Designing a minibinder against a DUF2249 protein

A tyrosine stands out on a helix of the target, a DUF2249 domain-containing protein from Deinococci, and several residues of an 89-residue minibinder gather around it. All structures and outcomes here are computed by a model; none comes from an experiment.

Target sequence: MGSRFLDNRGLEPPDPMIRTLEALEGMAPGEVLVIHNDRVPVYLLPQLADAGAEYQVEELPDGSARVRITKGA

Starting binder: SDEDMKEIDRILAKLKELAKKRVDPESPEAIELLSKLFKYHMKVRKNKEQRERFQKKAEELMDEVERMKSEDDEELKEFLDALREVTGR

Co-folded model of the target and the binder:
């Protein structure tokens, strides 16, 4: 099972969103991608939903966020 | 396409009005527009001419919003940050 991780911290916009969406395009249904971003990526989340992906957001104490993204069927 | 650029113009005009009103960029209305703007950004970025047209339009809006700012305008600072996030400007 190929759970994939992208560390997007420190990248300039819009690179975190681009990297995430490009990775999602290459994933098989049911695969999981975890991203780590400097902040909750609020403008990415509707794009994930539009792509049929499910996601769970965990905001960390340092203000960063992890988003677990499951590729849709 | 020219249809895409017209829709981008409509989105940017709506975002300009939200900025004037200091609408929270994380409100549902703003999120809808900003996410849609990002979607068009990704669509047009593959064509050099269209990418450059998008970038110029985004820069013009951000310059206008910057000129709207008063001293200690935290609301427009947040709005500019949101625009940078989706446009890369």
């Amino acid at each position: 099972m190929g759970s994939r991780f992208l560390d997007n911290r420190g990248l300039e916009p819009p690179d975190p969103m681009i990297r995430t969406l490009e990775a999602l395009e290459g994933m098989a249904p049911g695969e999981v991608l975890v991203i780590h971003n400097d902040r909750v990526p609020v403008y990415l989340l509707p794009q994930l939903a539009d792509a049929g992906a499910e996601y769970q957001v965990e905001e960390l104490p340092d203000g960063s966020a992890r988003v677990r993204i499951t590729k849709g069927a | 396409s020219d249809e895409d650029m017209k829709e981008i113009d409509r989105i940017l005009a709506k975002l300009k009005e939200l900025a004037k009103k200091r609408v929270d960029p994380e409100s549902p209305e703003a999120i809808e527009l900003l996410s849609k703007l990002f979607k068009y950004h990704m669509k047009v970025r593959k064509n050099k001419e269209q990418r450059e047209r998008f970038q110029k339009k985004a820069e013009e809006l951000m310059d206008e919003v910057e000129r709207m700012k008063s001293e200690d305008d935290e609301e427009l600072k947040e709005f500019l940050d949101a625009l940078r996030e989706v446009t890369g400007r």

That tyrosine is the target's Y43. The site also includes target P13, P14, M17, I18, L21, V42 and P46, along with the polar E12, E22 and Q47. Each step mutates the reference, meaning the best binder so far, and is judged against it.

1. Binder I31, in helix 2, rests on target Y43 and P46, while binder S35 hydrogen-bonds to the Y43 backbone and touches P46. What do I31V and S35E do together? Prediction: The pair is predicted to weaken binding and is dropped. V31 keeps only Y43. E35 lies against P46 and Q47 but loses the hydrogen bond and sits near target D50, which may repel it. Binder R45 also loses its salt bridge to target E22.

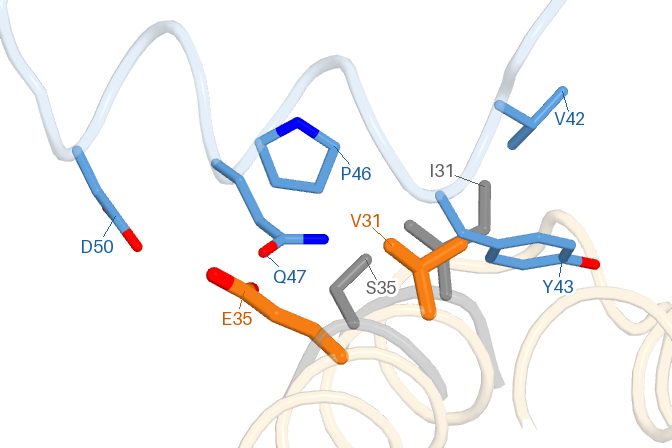
S35E and I31V near target Y43, P46, Q47 and D50, with old side chains in gray, new ones in orange and target residues in blue. In every panel, a dashed line is a polar contact in that particular model; some don't hold up in repeat predictions, and the text doesn't count them.

2. Binder I31 touches target Y43 and P46, whereas binder K36 has no lasting contact. How does I31L fare with K36T? Prediction: Computed binding goes down, so the reference stays. L31 keeps both partners and T36 has none, but binder F38 loses target P14. Leucine's different branching might shift the helix, though the two mutations cannot be separated here.

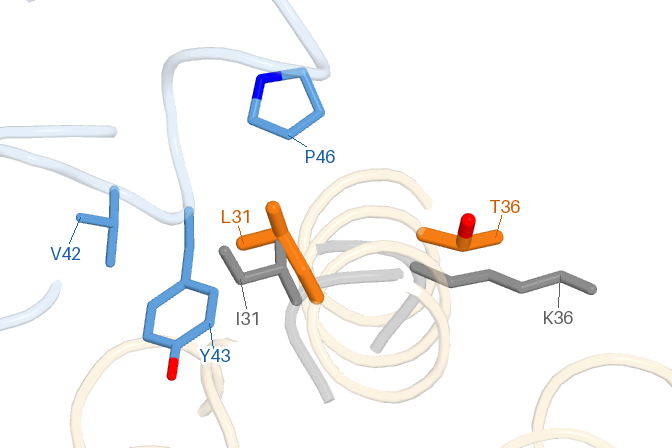
I31L and K36T, with target V42, Y43 and P46.

3. What if I31V comes alone, trimming the binder side chain that meets target Y43 and P46? Prediction: Computed binding holds about steady, and I31 stays. Valine keeps Y43 and gives up P46, a contact that appears dispensable. This points to S35E as the likelier problem in step 1.

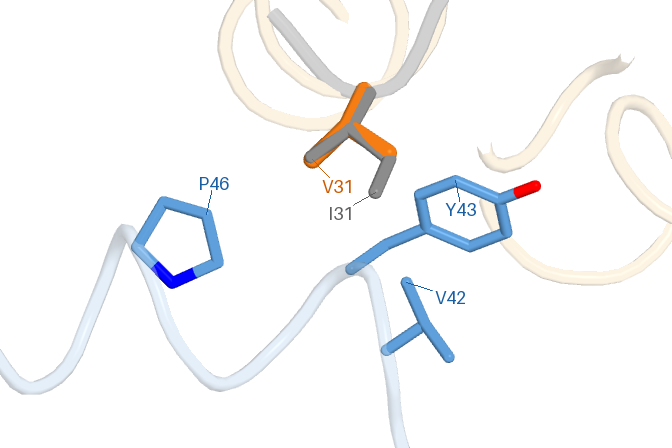
I31V beside target V42, Y43 and P46.

4. Binder A82, in helix 4, sits against target Y43. What comes of A82T? Prediction: This is expected to be a weaker binder, and it is set aside. T82 still touches Y43 and binder M42 gains target L21, but binder E85 loses Y43. The branched threonine may crowd the tyrosine.

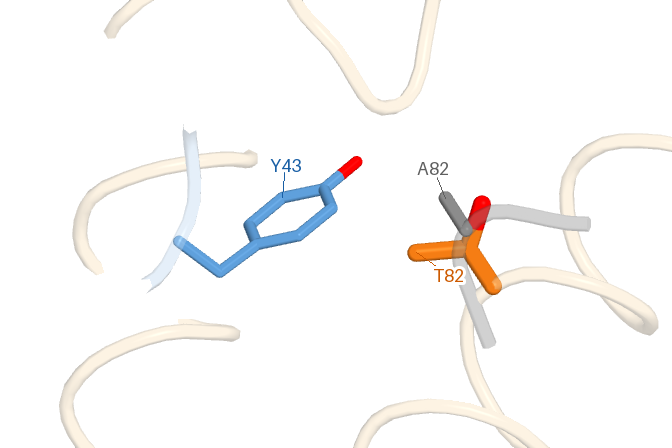
A82T next to target Y43.

5. Binder L34, in helix 2, also leans on target Y43. How does L34E change things? Prediction: Computed binding falls sharply, and the mutation is discarded. The model can no longer place the binder with confidence. Burying a charge against the ring, in place of a hydrocarbon, is probably too costly.

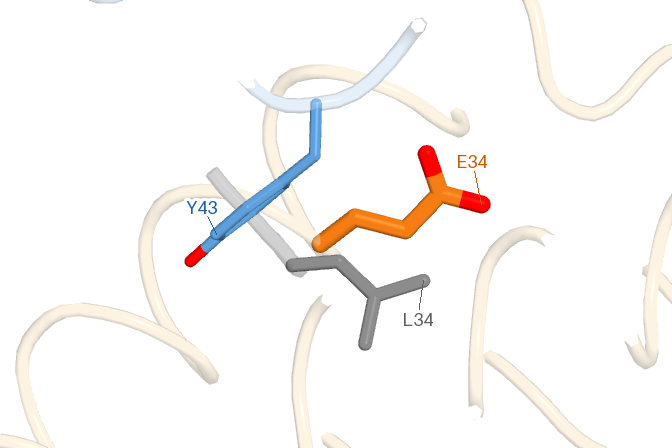
L34E with target Y43.

6. Binder K39, in helix 2, forms a salt bridge with target D50. What is the effect of K39S? Prediction: It is predicted to strengthen binding and becomes the reference. The bridge is gone and S39 only grazes target Q47, but binder S35 gains a hydrogen bond to Q47. Exposed salt bridges are often worth little, and the shorter side chain may let Q47 settle against the helix.

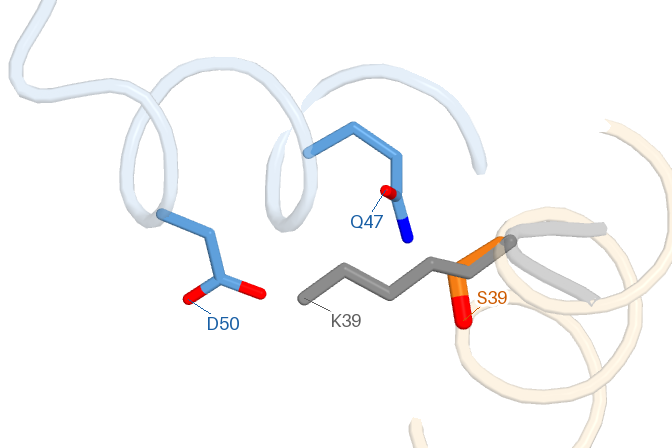
K39S near target Q47 and D50.

7. Binder K36 now brushes target Q47. Does K36R, which keeps the positive charge, make a difference? Prediction: Computed binding is essentially unchanged, and the reference stands. Arginine makes the same glancing contact.

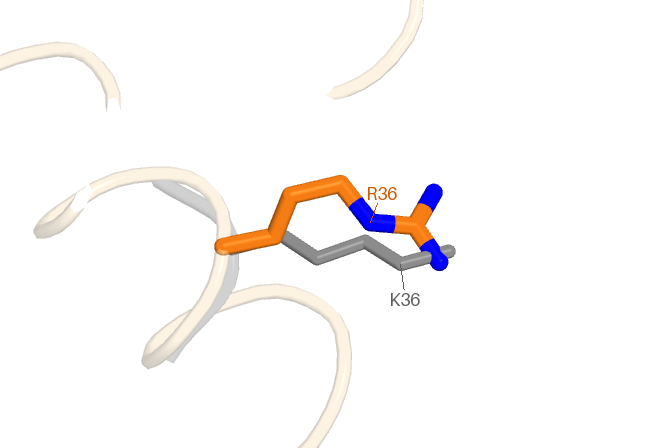
K36R, with no target residue near enough to draw.

8. What about K36E, which reverses the charge of that same binder residue at the fringe of target Q47? Prediction: The variant is expected to bind about as well, and K36 stays. Glutamate also just skims Q47, so charge seems to matter little here.

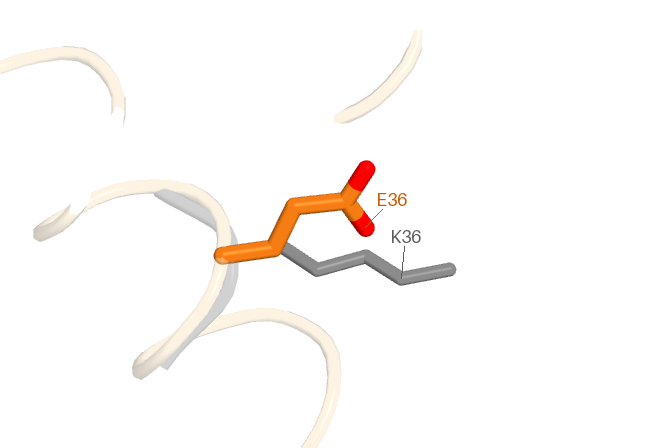
K36E, with no target residue within drawing range.

9. Binder H41, in helix 2, only just reaches target P14. What happens with H41Y? Prediction: This is expected to be a stronger binder, and it takes over as the reference. Y41 rests on P14, binder S35 gains packing against target Y43, and binder M42 reaches target L21. Aromatic rings pair well with proline, and the larger ring likely closes a gap.

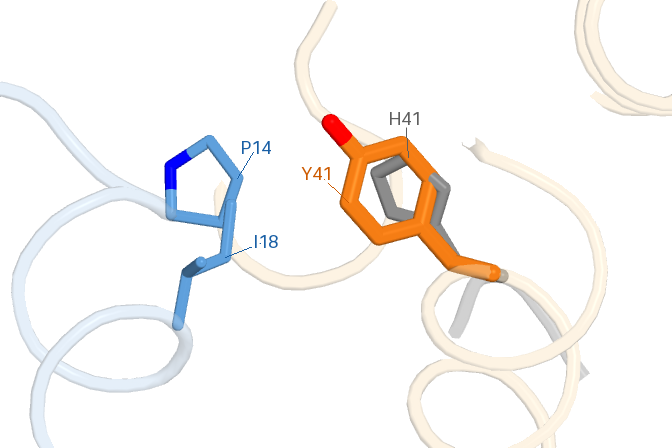
H41Y beside target P14 and I18.

10. Binder R45, in helix 2, makes a salt bridge with target E22. Where does R45L lead? Prediction: Computed binding goes down, and arginine is kept. Leucine cannot pair with E22 and makes only faint contact with target I18. Unlike the bridge removed in step 6, this one appears to contribute.

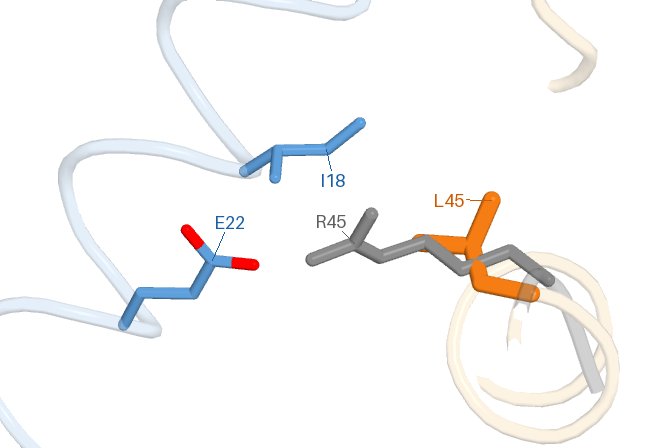
R45L near target I18 and E22.

11. Binder L34 lies against target Y43. How does the aromatic L34Y compare? Prediction: It is predicted to weaken binding and is left behind. Y34 still meets Y43, but binder S35 no longer packs there. Either the ring's bulk or its polar hydroxyl could be responsible.

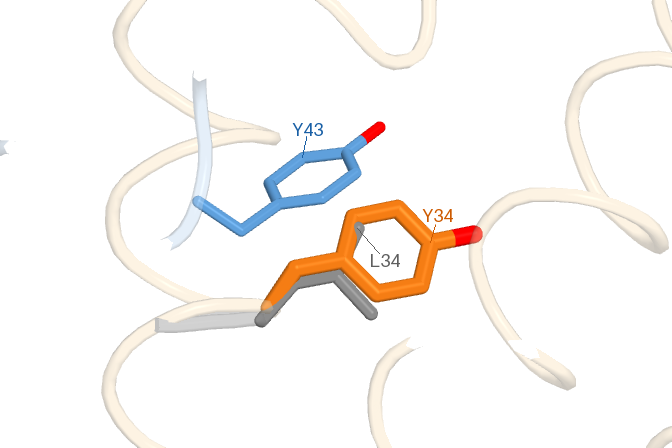
L34Y with target Y43.

12. Binder K6, in helix 1, has no regular target partner, while binder L34 touches target Y43. What do K6E and L34F bring? Prediction: Computed binding stays roughly level, and neither is adopted. E6 makes no contact, and F34 rests on Y43. Binder S35 again loses its Y43 packing, so that loss alone is unlikely to explain step 11; the hydroxyl is the better suspect.

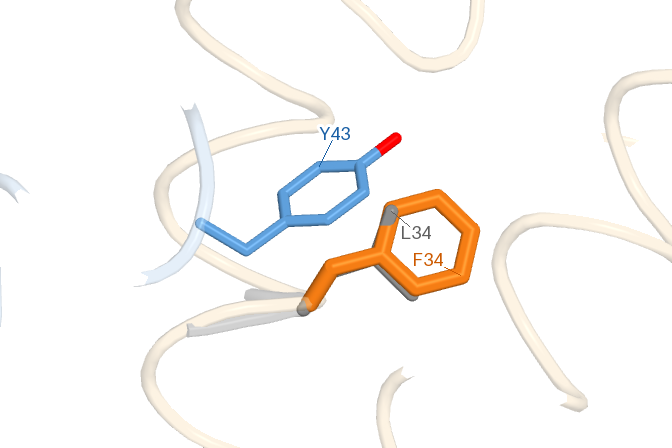
L34F against target Y43.

13. What if L34F, again replacing the leucine on target Y43, is paired with D73E, at a binder loop residue with no lasting contact? Prediction: Little change in binding is expected, and the reference remains. The contacts shift as in step 12, and E73 finds no partner. Phenylalanine seems tolerated, without a clear advantage.

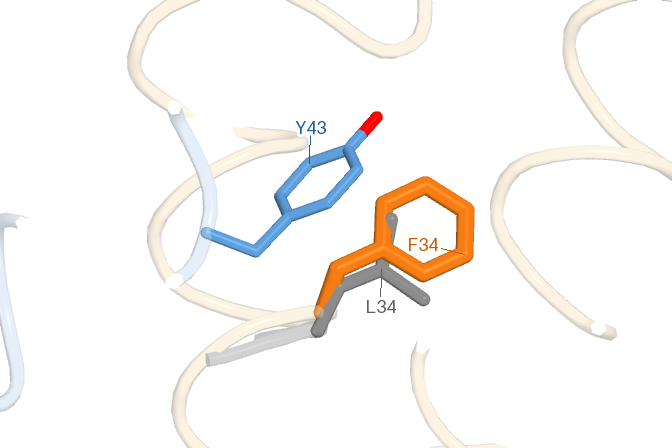
L34F alongside target Y43.

14. Binder K16, in helix 1, has no stable contact with the target. Does K16R matter? Prediction: Computed binding hardly moves, so lysine stays. Arginine keeps the charge and likewise engages nothing on the target.

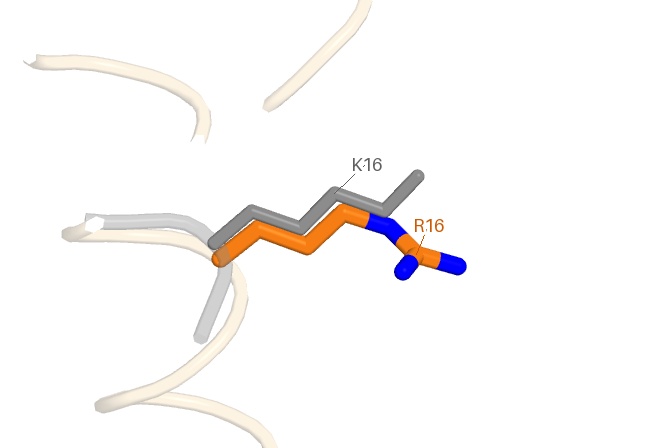
K16R, with no target residue close enough to show.

15. Binder V65, in helix 3, also lacks a target partner. What does V65I do? Prediction: It is predicted to leave binding much as it is and is not kept. The extra carbon adds no target contact.

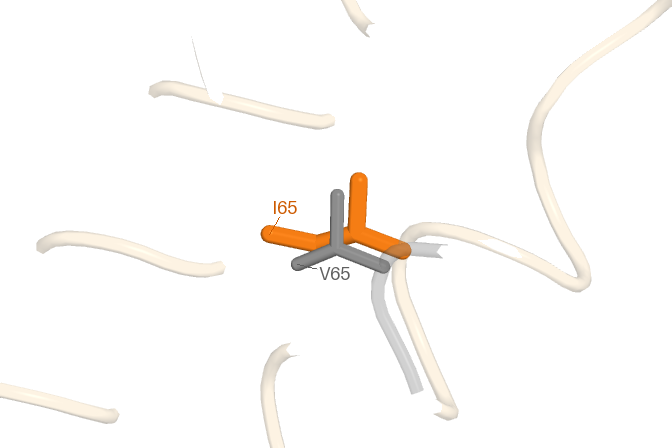
V65I, with no target residue in drawing distance.

16. Binder L34 contacts target Y43, and binder M62, in helix 3, has no persistent contact. How do L34F and M62R work together? Prediction: Computed binding goes up, and both enter the reference. F34 sits on Y43, while R62 has no target partner. Binder F38 gains target I18, and binder R84 gains a salt bridge to target E12 and packing on P13. Binder S35 loses its Y43 packing, and binder E85 loses P13. Since L34F changed little with other partners, M62R may act indirectly, but it is never tested alone and its contacts offer no explanation.

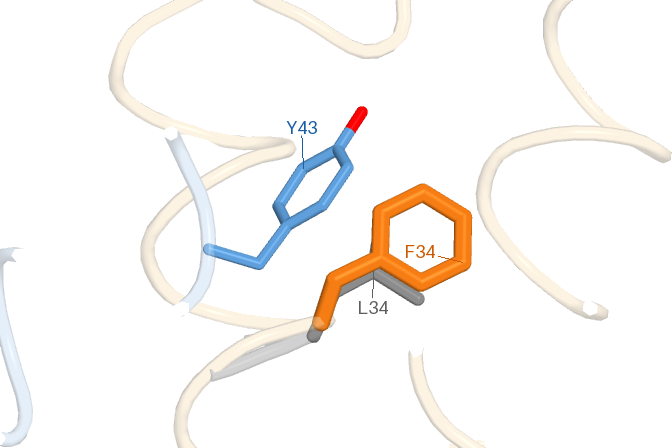
L34F next to target Y43.

17. Binder M42, in helix 2, nestles against target I18 and L21. What follows from M42L? Prediction: Binding is expected to be about the same, and methionine is retained. L42 only grazes I18, L21 and Q47, while binder F38 and S39 pick up packing and a hydrogen bond, respectively, with target Q47. Those gains may offset the looser fit.

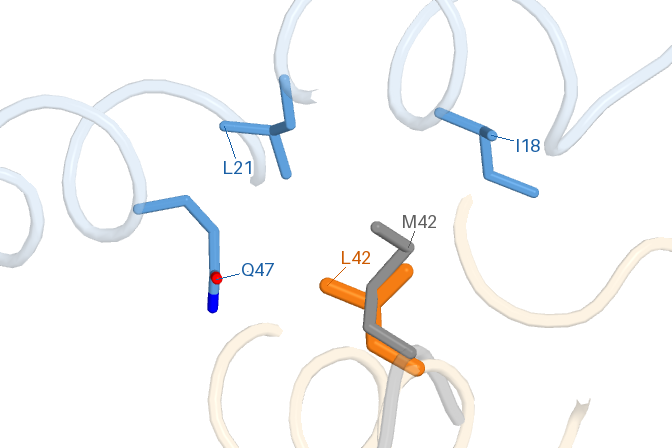
M42L among target I18, L21 and Q47.

18. Binder P25, in a loop, makes a backbone hydrogen bond to target Y43, and binder R45 touches target I18 and pairs with E22. What is the result of P25F with R45S? Prediction: This is expected to be a much weaker binder, and both are rejected. F25 keeps the backbone bond, but S45 loses both partners and binder M42 loses target L21. Binder F38 and S39 gain contacts with target Q47. Losing the arginine fits step 10, though removing the proline's rigidity may add to the cost.

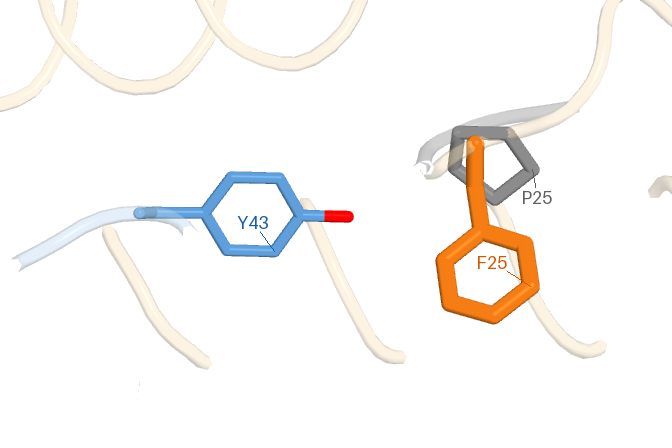
P25F near target Y43.

19. Binder F34 and E85, from helices 2 and 4, both press on target Y43. How do F34W and E85H fare? Prediction: They are predicted to weaken binding greatly, so the reference holds. W34 stays on Y43, while H85 moves to target P13. Binder S35 loses its hydrogen bonds to target Q47, and binder F38 trades I18 for Y43. Binder S39 gains a hydrogen bond to Q47, and binder M42 reaches target M17. Tryptophan may be too bulky, but either mutation could drive this rearrangement.

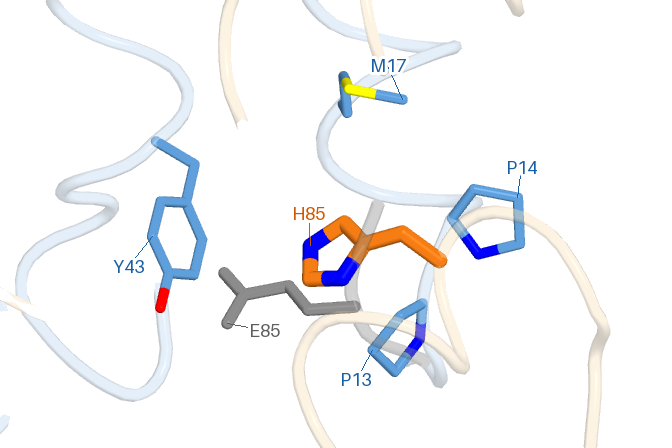
E85H with target P13, P14, M17 and Y43, the old binder overlaid on the new pose.

The best design comes from step 16 and carries L34F, K39S, H41Y and M62R. It is predicted to bind far more strongly than the starting binder, with a confidently modelled interface.

Final binder: SDEDMKEIDRILAKLKELAKKRVDPESPEAIELFSKLFSYYMKVRKNKEQRERFQKKAEELRDEVERMKSEDDEELKEFLDALREVTGR

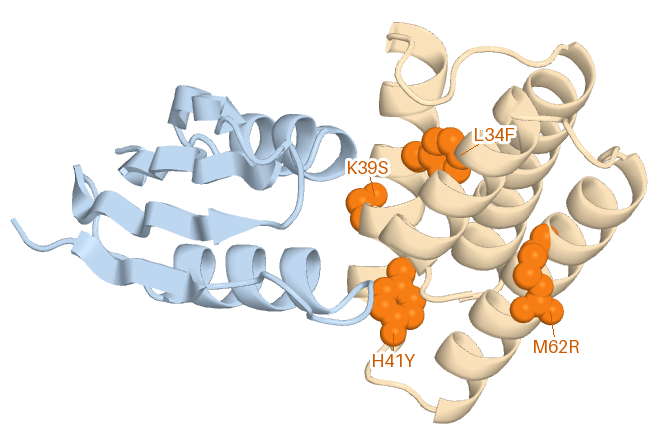
The final complex, with the target in pale blue, the binder in pale orange and side chains that differ from the start as orange spheres.

The predictions favor a snug, largely nonpolar surround for target Y43: isoleucine or valine at binder position 31, phenylalanine or leucine at 34, and a small alanine at 82, with binder E85 and V86 alongside. They also favor serine at binder 35, hydrogen-bonding to the target's Y43 backbone and Q47, and serine over lysine at 39.

Across the site, the favored binder covers target M17, I18 and L21 with F38, helped by methionine or leucine at 42, and lays Y41 on target P14. Binder R45 and R84 pair with target E22 and E12, although only R45 is tested by mutation. The predictions argue against glutamate or tyrosine at binder 34, threonine at 82, and giving up R45. On the less direct evidence of paired mutations, they also disfavor an acid at 35 near target D50, I31L with K36T, and F34W with E85H.